User: How does this antibody Fv sit on its target, a DUF2750 domain-containing protein from Alteromonadaceae?

Target: MTQTFSDLIAMDAEQRAEYTFTALLSQGQLWGLTQKAVWAMLSAEGDACTPLFPDQQTAQHWSDVHFPGAKARAISLDELQNTLFSQWQPDEVMLMLFPVVREEDAIVVKIDEMQQAIAEEQAR

Starting design: VH: QVQLQQPGAELVKPGASVKLSCKASGYTFTDYVMNWVKQRPGQGLEWIGNVVFVEPVGNYNEKFKNKATLTVDTSSSTAYMQLSSLTSDDSAFYYCVRSTVAIVQYWGQGTLVTVSA VL: EIVMTQAAPSVPVTPGESVSISCRSSKSRYSGNEFSVLNWFLQRPGQSPQLLIYRTSKRASGVPDRFSGSGSETAFTLRTSRVEAEDVGVYYCMQGNVFSPTFGSGTKLELK

Computed backbone of the complex, before any changes:
Amino acid sequence: MTQTFSDLIAMDAEQRAEYTFTALLSQGQLWGLTQKAVWAMLSAEGDACTPLFPDQQTAQHWSDVHFPGAKARAISLDELQNTLFSQWQPDEVMLMLFPVVREEDAIVVKIDEMQQAIAEEQAR
Amino acid sequence: QVQLQQPGAELVKPGASVKLSCKASGYTFTDYVMNWVKQRPGQGLEWIGNVVFVEPVGNYNEKFKNKATLTVDTSSSTAYMQLSSLTSDDSAFYYCVRSTVAIVQYWGQGTLVTVSA
Amino acid sequence: EIVMTQAAPSVPVTPGESVSISCRSSKSRYSGNEFSVLNWFLQRPGQSPQLLIYRTSKRASGVPDRFSGSGSETAFTLRTSRVEAEDVGVYYCMQGNVFSPTFGSGTKLELK
């Protein structure tokens, strides 16, 4: 089943988070944003968070409005689990799942929660 | 124990280049950022640039983009800064500083570079 | 281009006194929602800078509880109560992310 870009960004925050998680497991990757080799970091209630997206188009569309100059970058499941989580954990970086331009709400999860969710799905 | 080891001093002539080292220990080198900071004696701190997560290309303060070249050697856990075309304005302490995204905590003891005829 | 201003280059104090040191940025950190942090360092004579406060208000390990930090947006304060002789030195604020940190000009804390 292929959903259009318009279909994806029309989802609510919970649907976008679930779609993004499903995309990670089924396609083996997510998309983040980088500028000059640095992952985009935003404030969410005083915490650092980094946005993650199910595909390049959704990442770049959001970035063009909210983080101009950043580029969408694919992150494999292996890179996420074995490299990026280790780099982000010391600052307790939160994961903002699939924000969209038209609203500020997005599901934000802890790295530990994401790691546990991935492990549970891989054990099924 | 996190340690950043720098040589204490370098005496160099005007027009030369110098390559400063910073050997890291006590942590996973590739999980952190290495920054370089300049301080002329009796003056404030200036950020020169950094190498993020062992990327081969550094990020630079525009002021230093044509003065400093930052590299890392992951096999030896060592960061390097080369300063080119040295002048008396380059005489300063140069610190390596480890940071995360948010926390800038561990400083080397600094290398005093003296540019003298 | 963020400029960090510490308006007082020097603050004379008497031991036991409470003192505040101010730091202001030329721009709000949160315009555009980019995460940025404010750190405070103490550089004692002849030493490397030492982290005192990170993320505006969190004390680094081993830093006495007489040090505290506060602030928001463009205005930040480091406070130390009951100043001791070991607190003498230059205090620097620094704001930024991994991408482009910027130091303040420094404020020297001196005993009267």
């Amino acid at each position: 089943m292929t959903q259009t870009f318009s279909d994806l960004i029309a989802m609510d925050a919970e649907q976008r988070a679930e779609y993004t998680f499903t995309a990670l497991l089924s396609q083996g990757q997510l998309w983040g944003l980088t500028q000059k080799a640095v992952w985009a970091m935003l404030s969410a209630e005083g915490d650092a968070c980094t946005p993650l997206f199910p595909d390049q188009q959704t990442a770049q569309h959001w970035s063009d409005v909210h983080f101009p100059g950043a580029k969408a970058r694919a992150i494999s499941l292996d890179e996420l689990q074995n490299t990026l989580f280790s780099q982000w954990q010391p600052d307790e970086v939160m994961l903002m799942l699939f924000p969209v331009v038209r609203e500020e709400d997005a599901i934000v999860v802890k790295i530990d929660e994401m790691q546990q969710a991935i492990a549970e799905e891989q054990a099924r | 124990q996190v340690q950043l080891q720098q040589p204490g001093a370098e005496l160099v002539k005007p027009g030369a280049s110098v390559k400063l080292s910073c050997k890291a220990s006590g942590y996973t080198f590739t999980d952190y950022v290495m920054n370089w900071v300049k301080q002329r004696p009796g003056q404030g701190l200036e950020w020169i640039g950094n190498v993020v997560f062992v990327e081969p290309v550094g990020n630079y303060n525009e002021k230093f983009k044509n003065k400093a070249t930052l590299t890392v050697d992951t096999s030896s856990s060592t960061a390097y800064m080369q300063l080119s075309s040295l002048t008396s304005d380059d005489s300063a302490f140069y610190y390596c500083v480890r940071s995360t995204v948010a926390i800038v905590q561990y400083w080397g003891q600094g290398t005093l570079v003296t540019v003298s005829a | 281009e963020i400029v960090m201003t510490q308006a007082a280059p020097s603050v004379p104090v008497t031991p036991g006194e409470s003192v505040s040191i101010s730091c202001r940025s030329s721009k709000s950190r949160y315009s555009g929602n980019e995460f940025s942090v404010l750190n405070w360092f103490l550089q004692r004579p002849g030493q490397s800078p030492q982290l005192l406060i990170y993320r505006t208000s969190k004390r680094a390990s081993g830093v006495p509880d007489r040090f505290s930090g506060s602030g928001s947006e463009t205005a930040f304060t480091l406070r130390t109560s009951r100043v001791e002789a070991e607190d003498v030195g230059v205090y620097y604020c620094m704001q930024g992310n991994v991408f482009s940190p910027t130091f303040g000009s420094g404020t020297k804390l001196e005993l009267k």

Advisor: All structures and effects here come from a computer model's assessment of the interface, not from measurement. Numbering is sequential along each chain; antibody residues are marked HC (heavy) or LC (light), and unmarked residues are the target's.

CDR-L1 lies along a target strand, with backbone hydrogen bonds to Met41 and Ser43. CDR-H3 hydrogen-bonds to Asp91, CDR-H1 meets Gln87, and CDR-L2 forms a salt bridge with Asp47. CDR-H2 and CDR-L3 flank the loop around Val38.

User: HC Ala102, in CDR-H3, rests against Asp91 and hydrogen-bonds to it through the backbone. What does HC Ala102Val do?

Advisor: Predicted binding is reduced, and the model cannot place the antibody reliably. The branched side chain may fit poorly in this version of the loop.

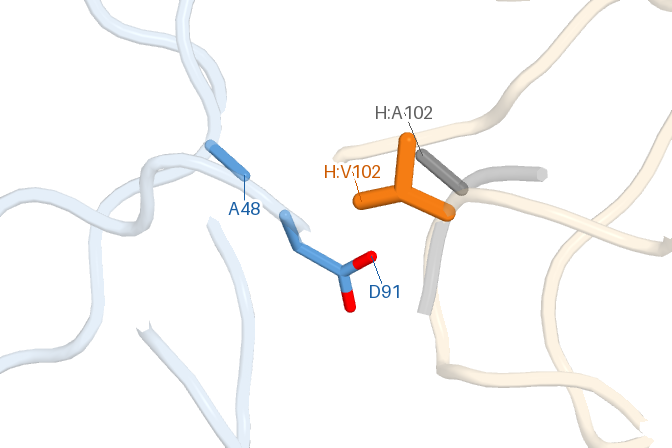
HC Ala102Val near target Ala48 and Asp91, with the old side chain gray, the new one orange and the target blue. The close-ups each come from a single predicted structure, whose polar contacts are dashed; a bond that most other predictions lack is treated as absent in the text.

User: LC Glu34, in CDR-L1, touches Phe67. What about LC Glu34Trp?

Advisor: Predicted affinity rises sharply, and this becomes the parent sequence. The tryptophan hydrogen-bonds to Gln35 and lies against Val38, Trp39, Ala40, Met41 and Phe67. A broad indole ring probably suits this largely nonpolar patch better than a carboxylate, outweighing the lost backbone bond to Ser43.

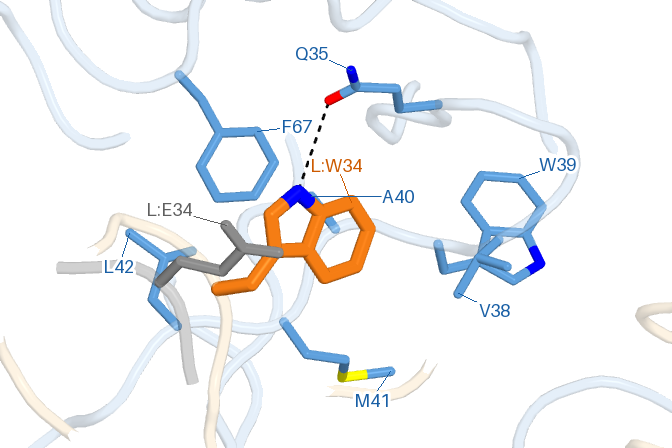
LC Glu34Trp among target Gln35, Val38, Trp39, Met41 and Phe67.

User: And HC Val52Tyr/LC Trp34Phe/LC Phe99Trp? HC Val52 touches Val38, LC Trp34 covers that patch, and LC Phe99 meets Lys36 and Val38.

Advisor: The design ranks far worse, with no dependable binding mode. Enlarging two side chains around Val38 while shrinking a third may spoil the fit.

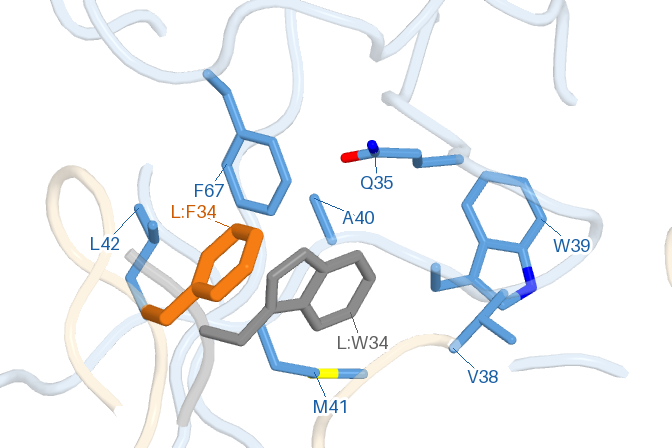
LC Trp34Phe beside target Gln35, Val38 and Phe67.

User: LC Tyr30 contacts Ser43, LC Ser36 grazes it, and LC Arg55 bonds to Gly46, Asp47 and Glu92. How does LC Tyr30Trp/Ser36Val/Arg55Leu fare?

Advisor: It is expected to reduce affinity greatly, and its placement is uncertain. Leucine cannot form salt bridges with those acids, which is one possible cause.

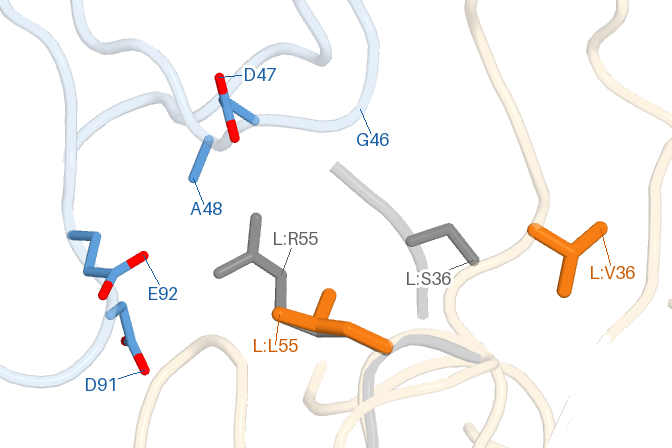
LC Arg55Leu/Ser36Val overlaid on the parent's pose, near target Asp47 and Glu92.

User: What about LC Ser36Asn/Arg55Ile/Phe99Tyr, at positions facing Ser43, those acids and the Val38 loop, respectively?

Advisor: Predicted affinity falls steeply, again without a trustworthy complex. Both designs lose the arginine's charge, though neither isolates that change.

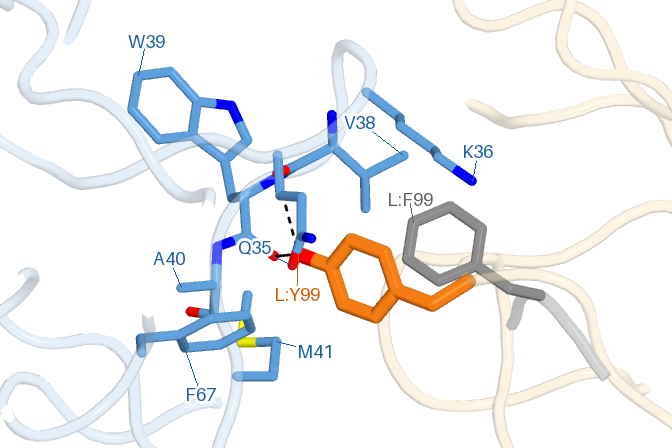
LC Phe99Tyr near target Lys36 and Val38.

User: HC Thr100 hydrogen-bonds to Asp91 and presses against it. What does HC Thr100Ser do?

Advisor: It is predicted to be tolerated, and the parent sequence stays. Serine keeps the hydrogen bond but loses the packing, suggesting the methyl group adds little.

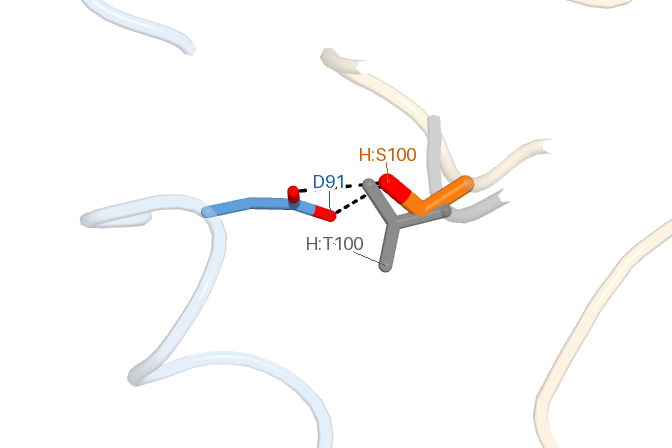
HC Thr100Ser beside target Asp91.

User: LC Asn33 touches Phe67, LC Trp34 covers its patch, and LC Phe35 bonds to Met41's backbone while contacting Leu42, Ser43, Asp47 and Ala48. What about LC Asn33Asp/Trp34Tyr/Phe35Ile?

Advisor: This is predicted to be very damaging, and no convincing arrangement emerges. Shrinking both aromatic side chains plausibly strips away much of CDR-L1's packing.

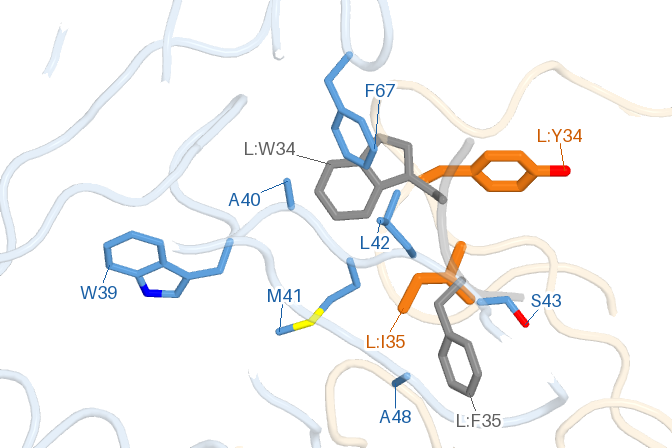
LC Trp34Tyr/Phe35Ile near target Met41, Leu42 and Phe67.

User: And HC Val33Ile/HC Val101Pro/LC Ser36Thr? HC Val33 has no consistent contact, HC Val101 touches Met41 and bonds to Asp91 through its backbone, and LC Ser36 grazes Ser43.

Advisor: It ranks worse. The proline, lacking a backbone NH, only brushes Asp91, and the other two make no lasting contact. HC Ala102 regains its bond to Asp91, but HC Asp31 loses one to Gln87. Lost packing against Met41 may contribute.

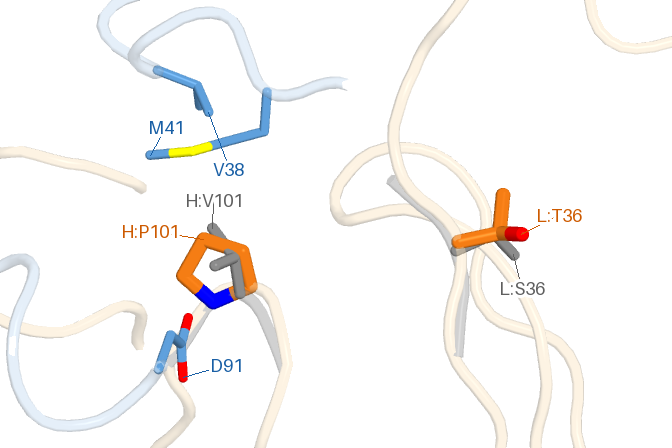
HC Val101Pro/LC Ser36Thr, with target Val38, Met41 and Asp91.

User: What about HC Val101Pro/HC Ala102Val/LC Pro101Leu? The HC pair both touch Asp91, the first also Met41, while LC Pro101 has no regular target contact.

Advisor: Predicted binding is improved, making this the parent sequence. HC Pro101 now nestles against Val38 and Met41, HC Val102 reaches Ala48 as well as Asp91, and HC Asn59 hydrogen-bonds to Lys36. LC Leu101 stays off the target. Both HC substitutions appeared in poorer designs earlier, so their nonpolar packing probably depends on their neighbours.

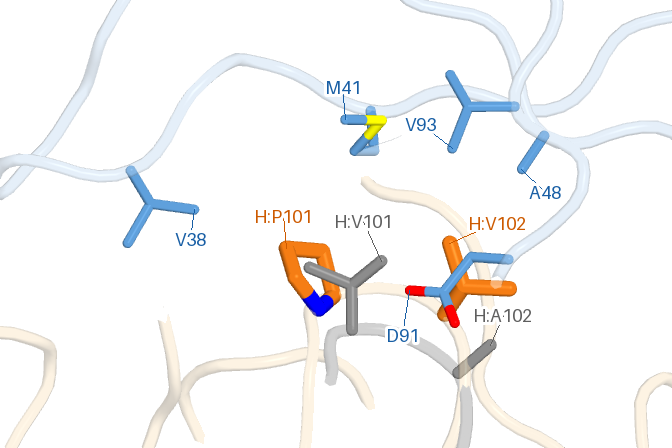
HC Val101Pro/Ala102Val among target Val38, Met41, Ala48 and Asp91.

User: HC Ile103 skims Asp91, LC Asn33 touches Phe67, and LC Trp34 bonds to Gln35. How does HC Ile103Arg/LC Asn33Val/LC Trp34Phe fare?

Advisor: Predicted affinity drops a long way. The arginine gains a salt bridge to Asp91 and a bond to Pro90's backbone, and the valine still touches Phe67. However, phenylalanine loses the Gln35 bond and contact with Trp39 and Met41, which may outweigh those gains.

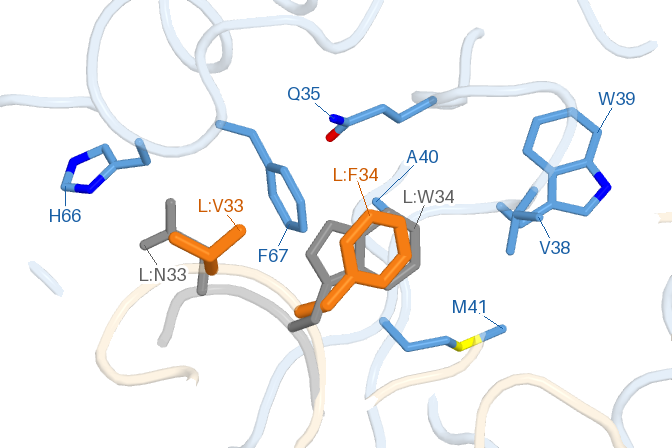
LC Asn33Val/Trp34Phe near target Gln35, Val38 and Phe67.

User: And HC Thr100Tyr/HC Ile103Tyr/LC Trp34Ser, changing two residues beside Asp91 and the ring on the nonpolar patch?

Advisor: It ranks far worse, with no reliable placement. Serine would leave the patch uncovered, and the tyrosines may crowd Asp91.

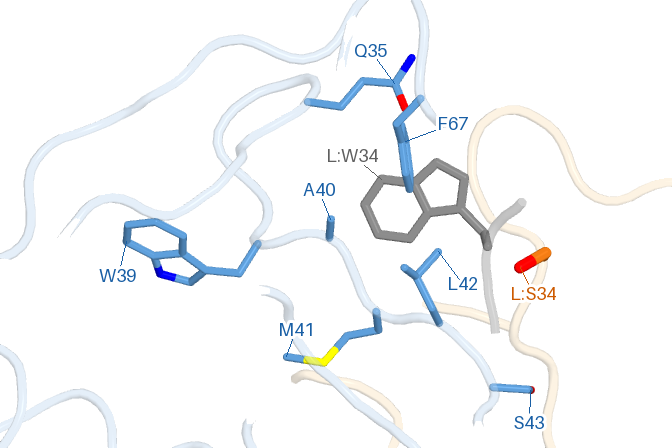
LC Trp34Ser near target Trp39, Met41 and Phe67.

User: LC Val98, in CDR-L3, touches Val38. What does LC Val98Pro do?

Advisor: Predicted binding is essentially unchanged, so it is not kept. Proline also contacts Val38, suggesting either compact nonpolar residue serves.

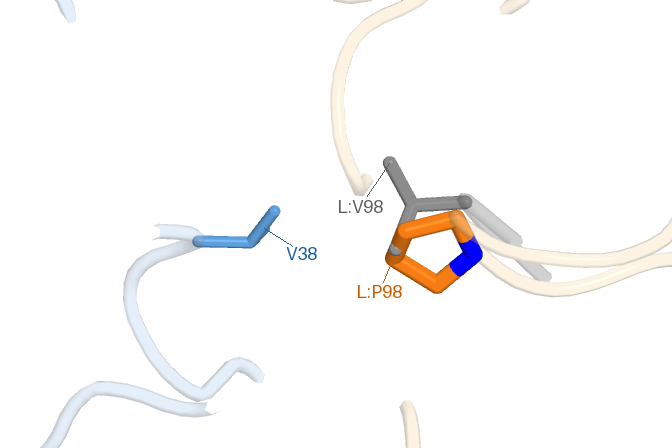
LC Val98Pro beside target Val38.

User: LC Lys58, in CDR-L2, forms a salt bridge with Glu92. What about LC Lys58Arg?

Advisor: It ranks about the same and is not adopted. The arginine pairs with both Asp47 and Glu92, but LC Arg55 lets go of Gly46 and Asp47, so the contacts seem merely redistributed.

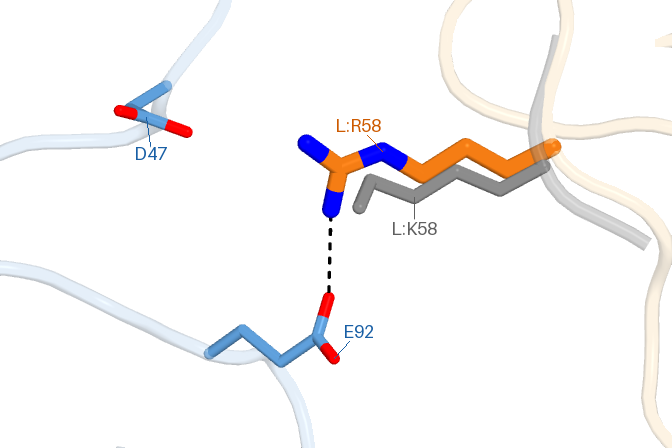
LC Lys58Arg with target Asp47 and Glu92.

User: And HC Ile103Thr/LC Phe35Met/LC Arg55Glu? The old residues respectively skim Asp91, line the Met41 strand and pair with Asp47 and Glu92.

Advisor: The combination is expected to reduce affinity. Threonine gains a hydrogen bond to Asp91, and methionine keeps the strand contacts except Asp47. The glutamate loses both salt bridges and is probably repelled by the surrounding acids.

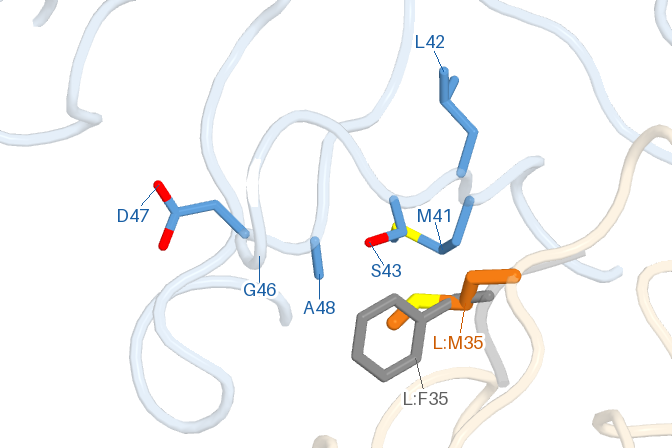
LC Phe35Met along target Met41, Leu42, Ser43 and Ala48.

User: LC Asn33 touches Phe67, LC Ser36 grazes Ser43, and LC Leu38 makes no consistent contact. What about LC Asn33Pro/Ser36Thr/Leu38Ile?

Advisor: It is predicted to be advantageous and becomes the parent sequence. All three keep much the same contacts, which leaves the gain unexplained. Proline might stiffen CDR-L1, but its effect is not isolated.

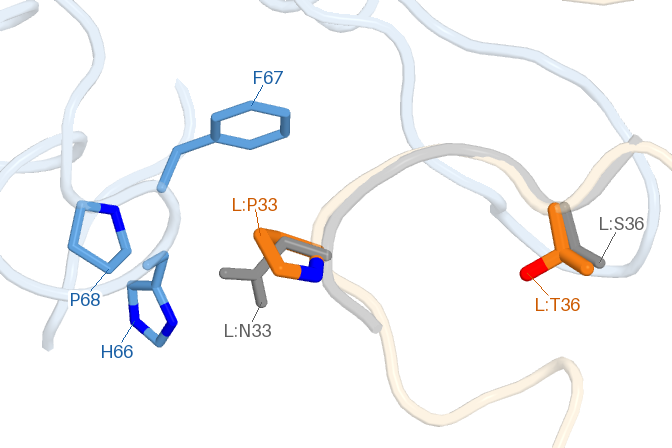
LC Asn33Pro/Ser36Thr, with target His66, Phe67 and Pro68.

User: What does HC Thr100Asp do, at the residue that hydrogen-bonds to Asp91?

Advisor: Predicted affinity falls sharply, and the complex becomes uncertain. Unlike threonine or serine, aspartate offers no hydroxyl donor and would likely repel Asp91.

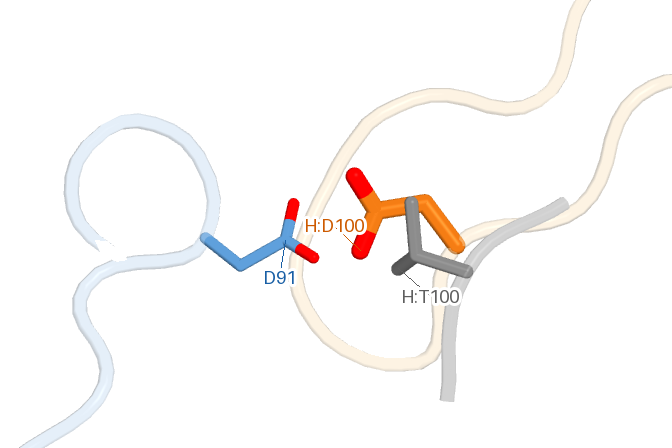
HC Thr100Asp overlaid on the parent's pose beside target Asp91.

User: HC Val102 touches Ala48 and Asp91, LC Trp34 bonds to Gln35 on its patch, and LC Phe99 meets Lys36 and Val38. What about HC Val102Ala/LC Trp34Phe/LC Phe99Ile?

Advisor: Predicted binding is greatly reduced. Alanine trades Ala48 for a backbone bond to Asp91, and isoleucine keeps both contacts. Phenylalanine loses Trp39, Ala40 and the Gln35 bond, while HC Pro101 leaves Met41. Thinner nonpolar packing is a plausible cause.

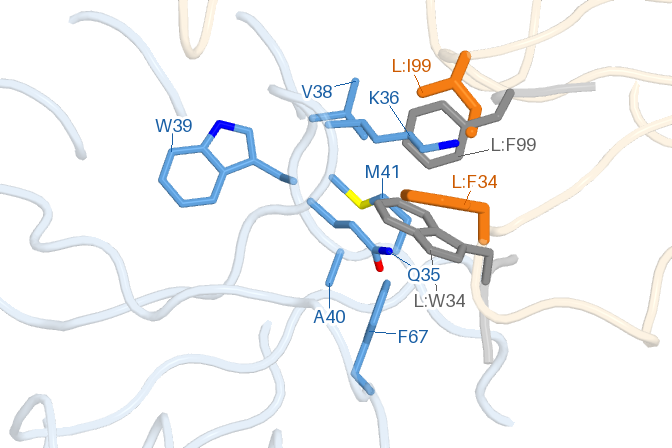
LC Trp34Phe/Phe99Ile near target Gln35, Lys36, Val38 and Phe67.

User: Which design is best overall?

Advisor: It carries HC Val101Pro/Ala102Val and LC Asn33Pro/Glu34Trp/Ser36Thr/Leu38Ile/Pro101Leu. It ranks far better than the start, with a confidently predicted interface.

Final design: VH: QVQLQQPGAELVKPGASVKLSCKASGYTFTDYVMNWVKQRPGQGLEWIGNVVFVEPVGNYNEKFKNKATLTVDTSSSTAYMQLSSLTSDDSAFYYCVRSTPVIVQYWGQGTLVTVSA VL: EIVMTQAAPSVPVTPGESVSISCRSSKSRYSGPWFTVINWFLQRPGQSPQLLIYRTSKRASGVPDRFSGSGSETAFTLRTSRVEAEDVGVYYCMQGNVFSLTFGSGTKLELK

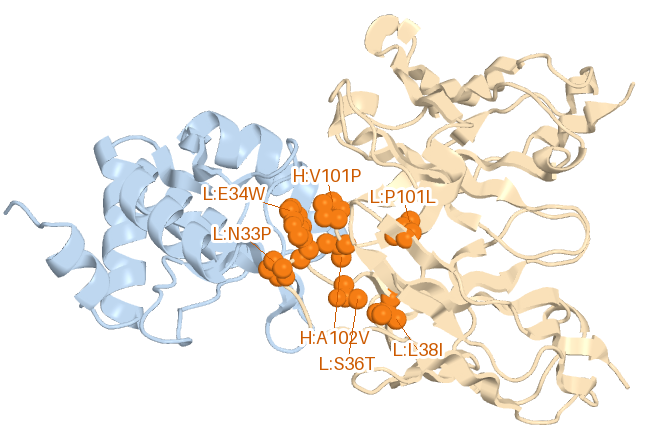
The final complex, with the target pale blue, the antibody pale orange and substituted side chains as orange spheres.

User: What does this target want from a binder?

Advisor: The predictions most clearly favor LC Trp34, covering the patch from Val38 to Phe67 and hydrogen-bonding to Gln35. Every design replacing it ranks far worse, though always alongside other substitutions. They also favor keeping aromatic LC Phe35 along the Met41 strand and positive LC Arg55 near Asp47 and Glu92, although neither is changed alone.

Asp91 suits a small hydroxyl side chain at HC position 100. Compact nonpolar residues fit against Val38, Met41 and Ala48: valine or proline at LC position 98, and HC Pro101 with HC Val102 as a pair.

The predictions argue against negative charge facing the target's acids, smaller replacements for the CDR-L1 aromatics, and relying on an added salt bridge to make up for lost packing.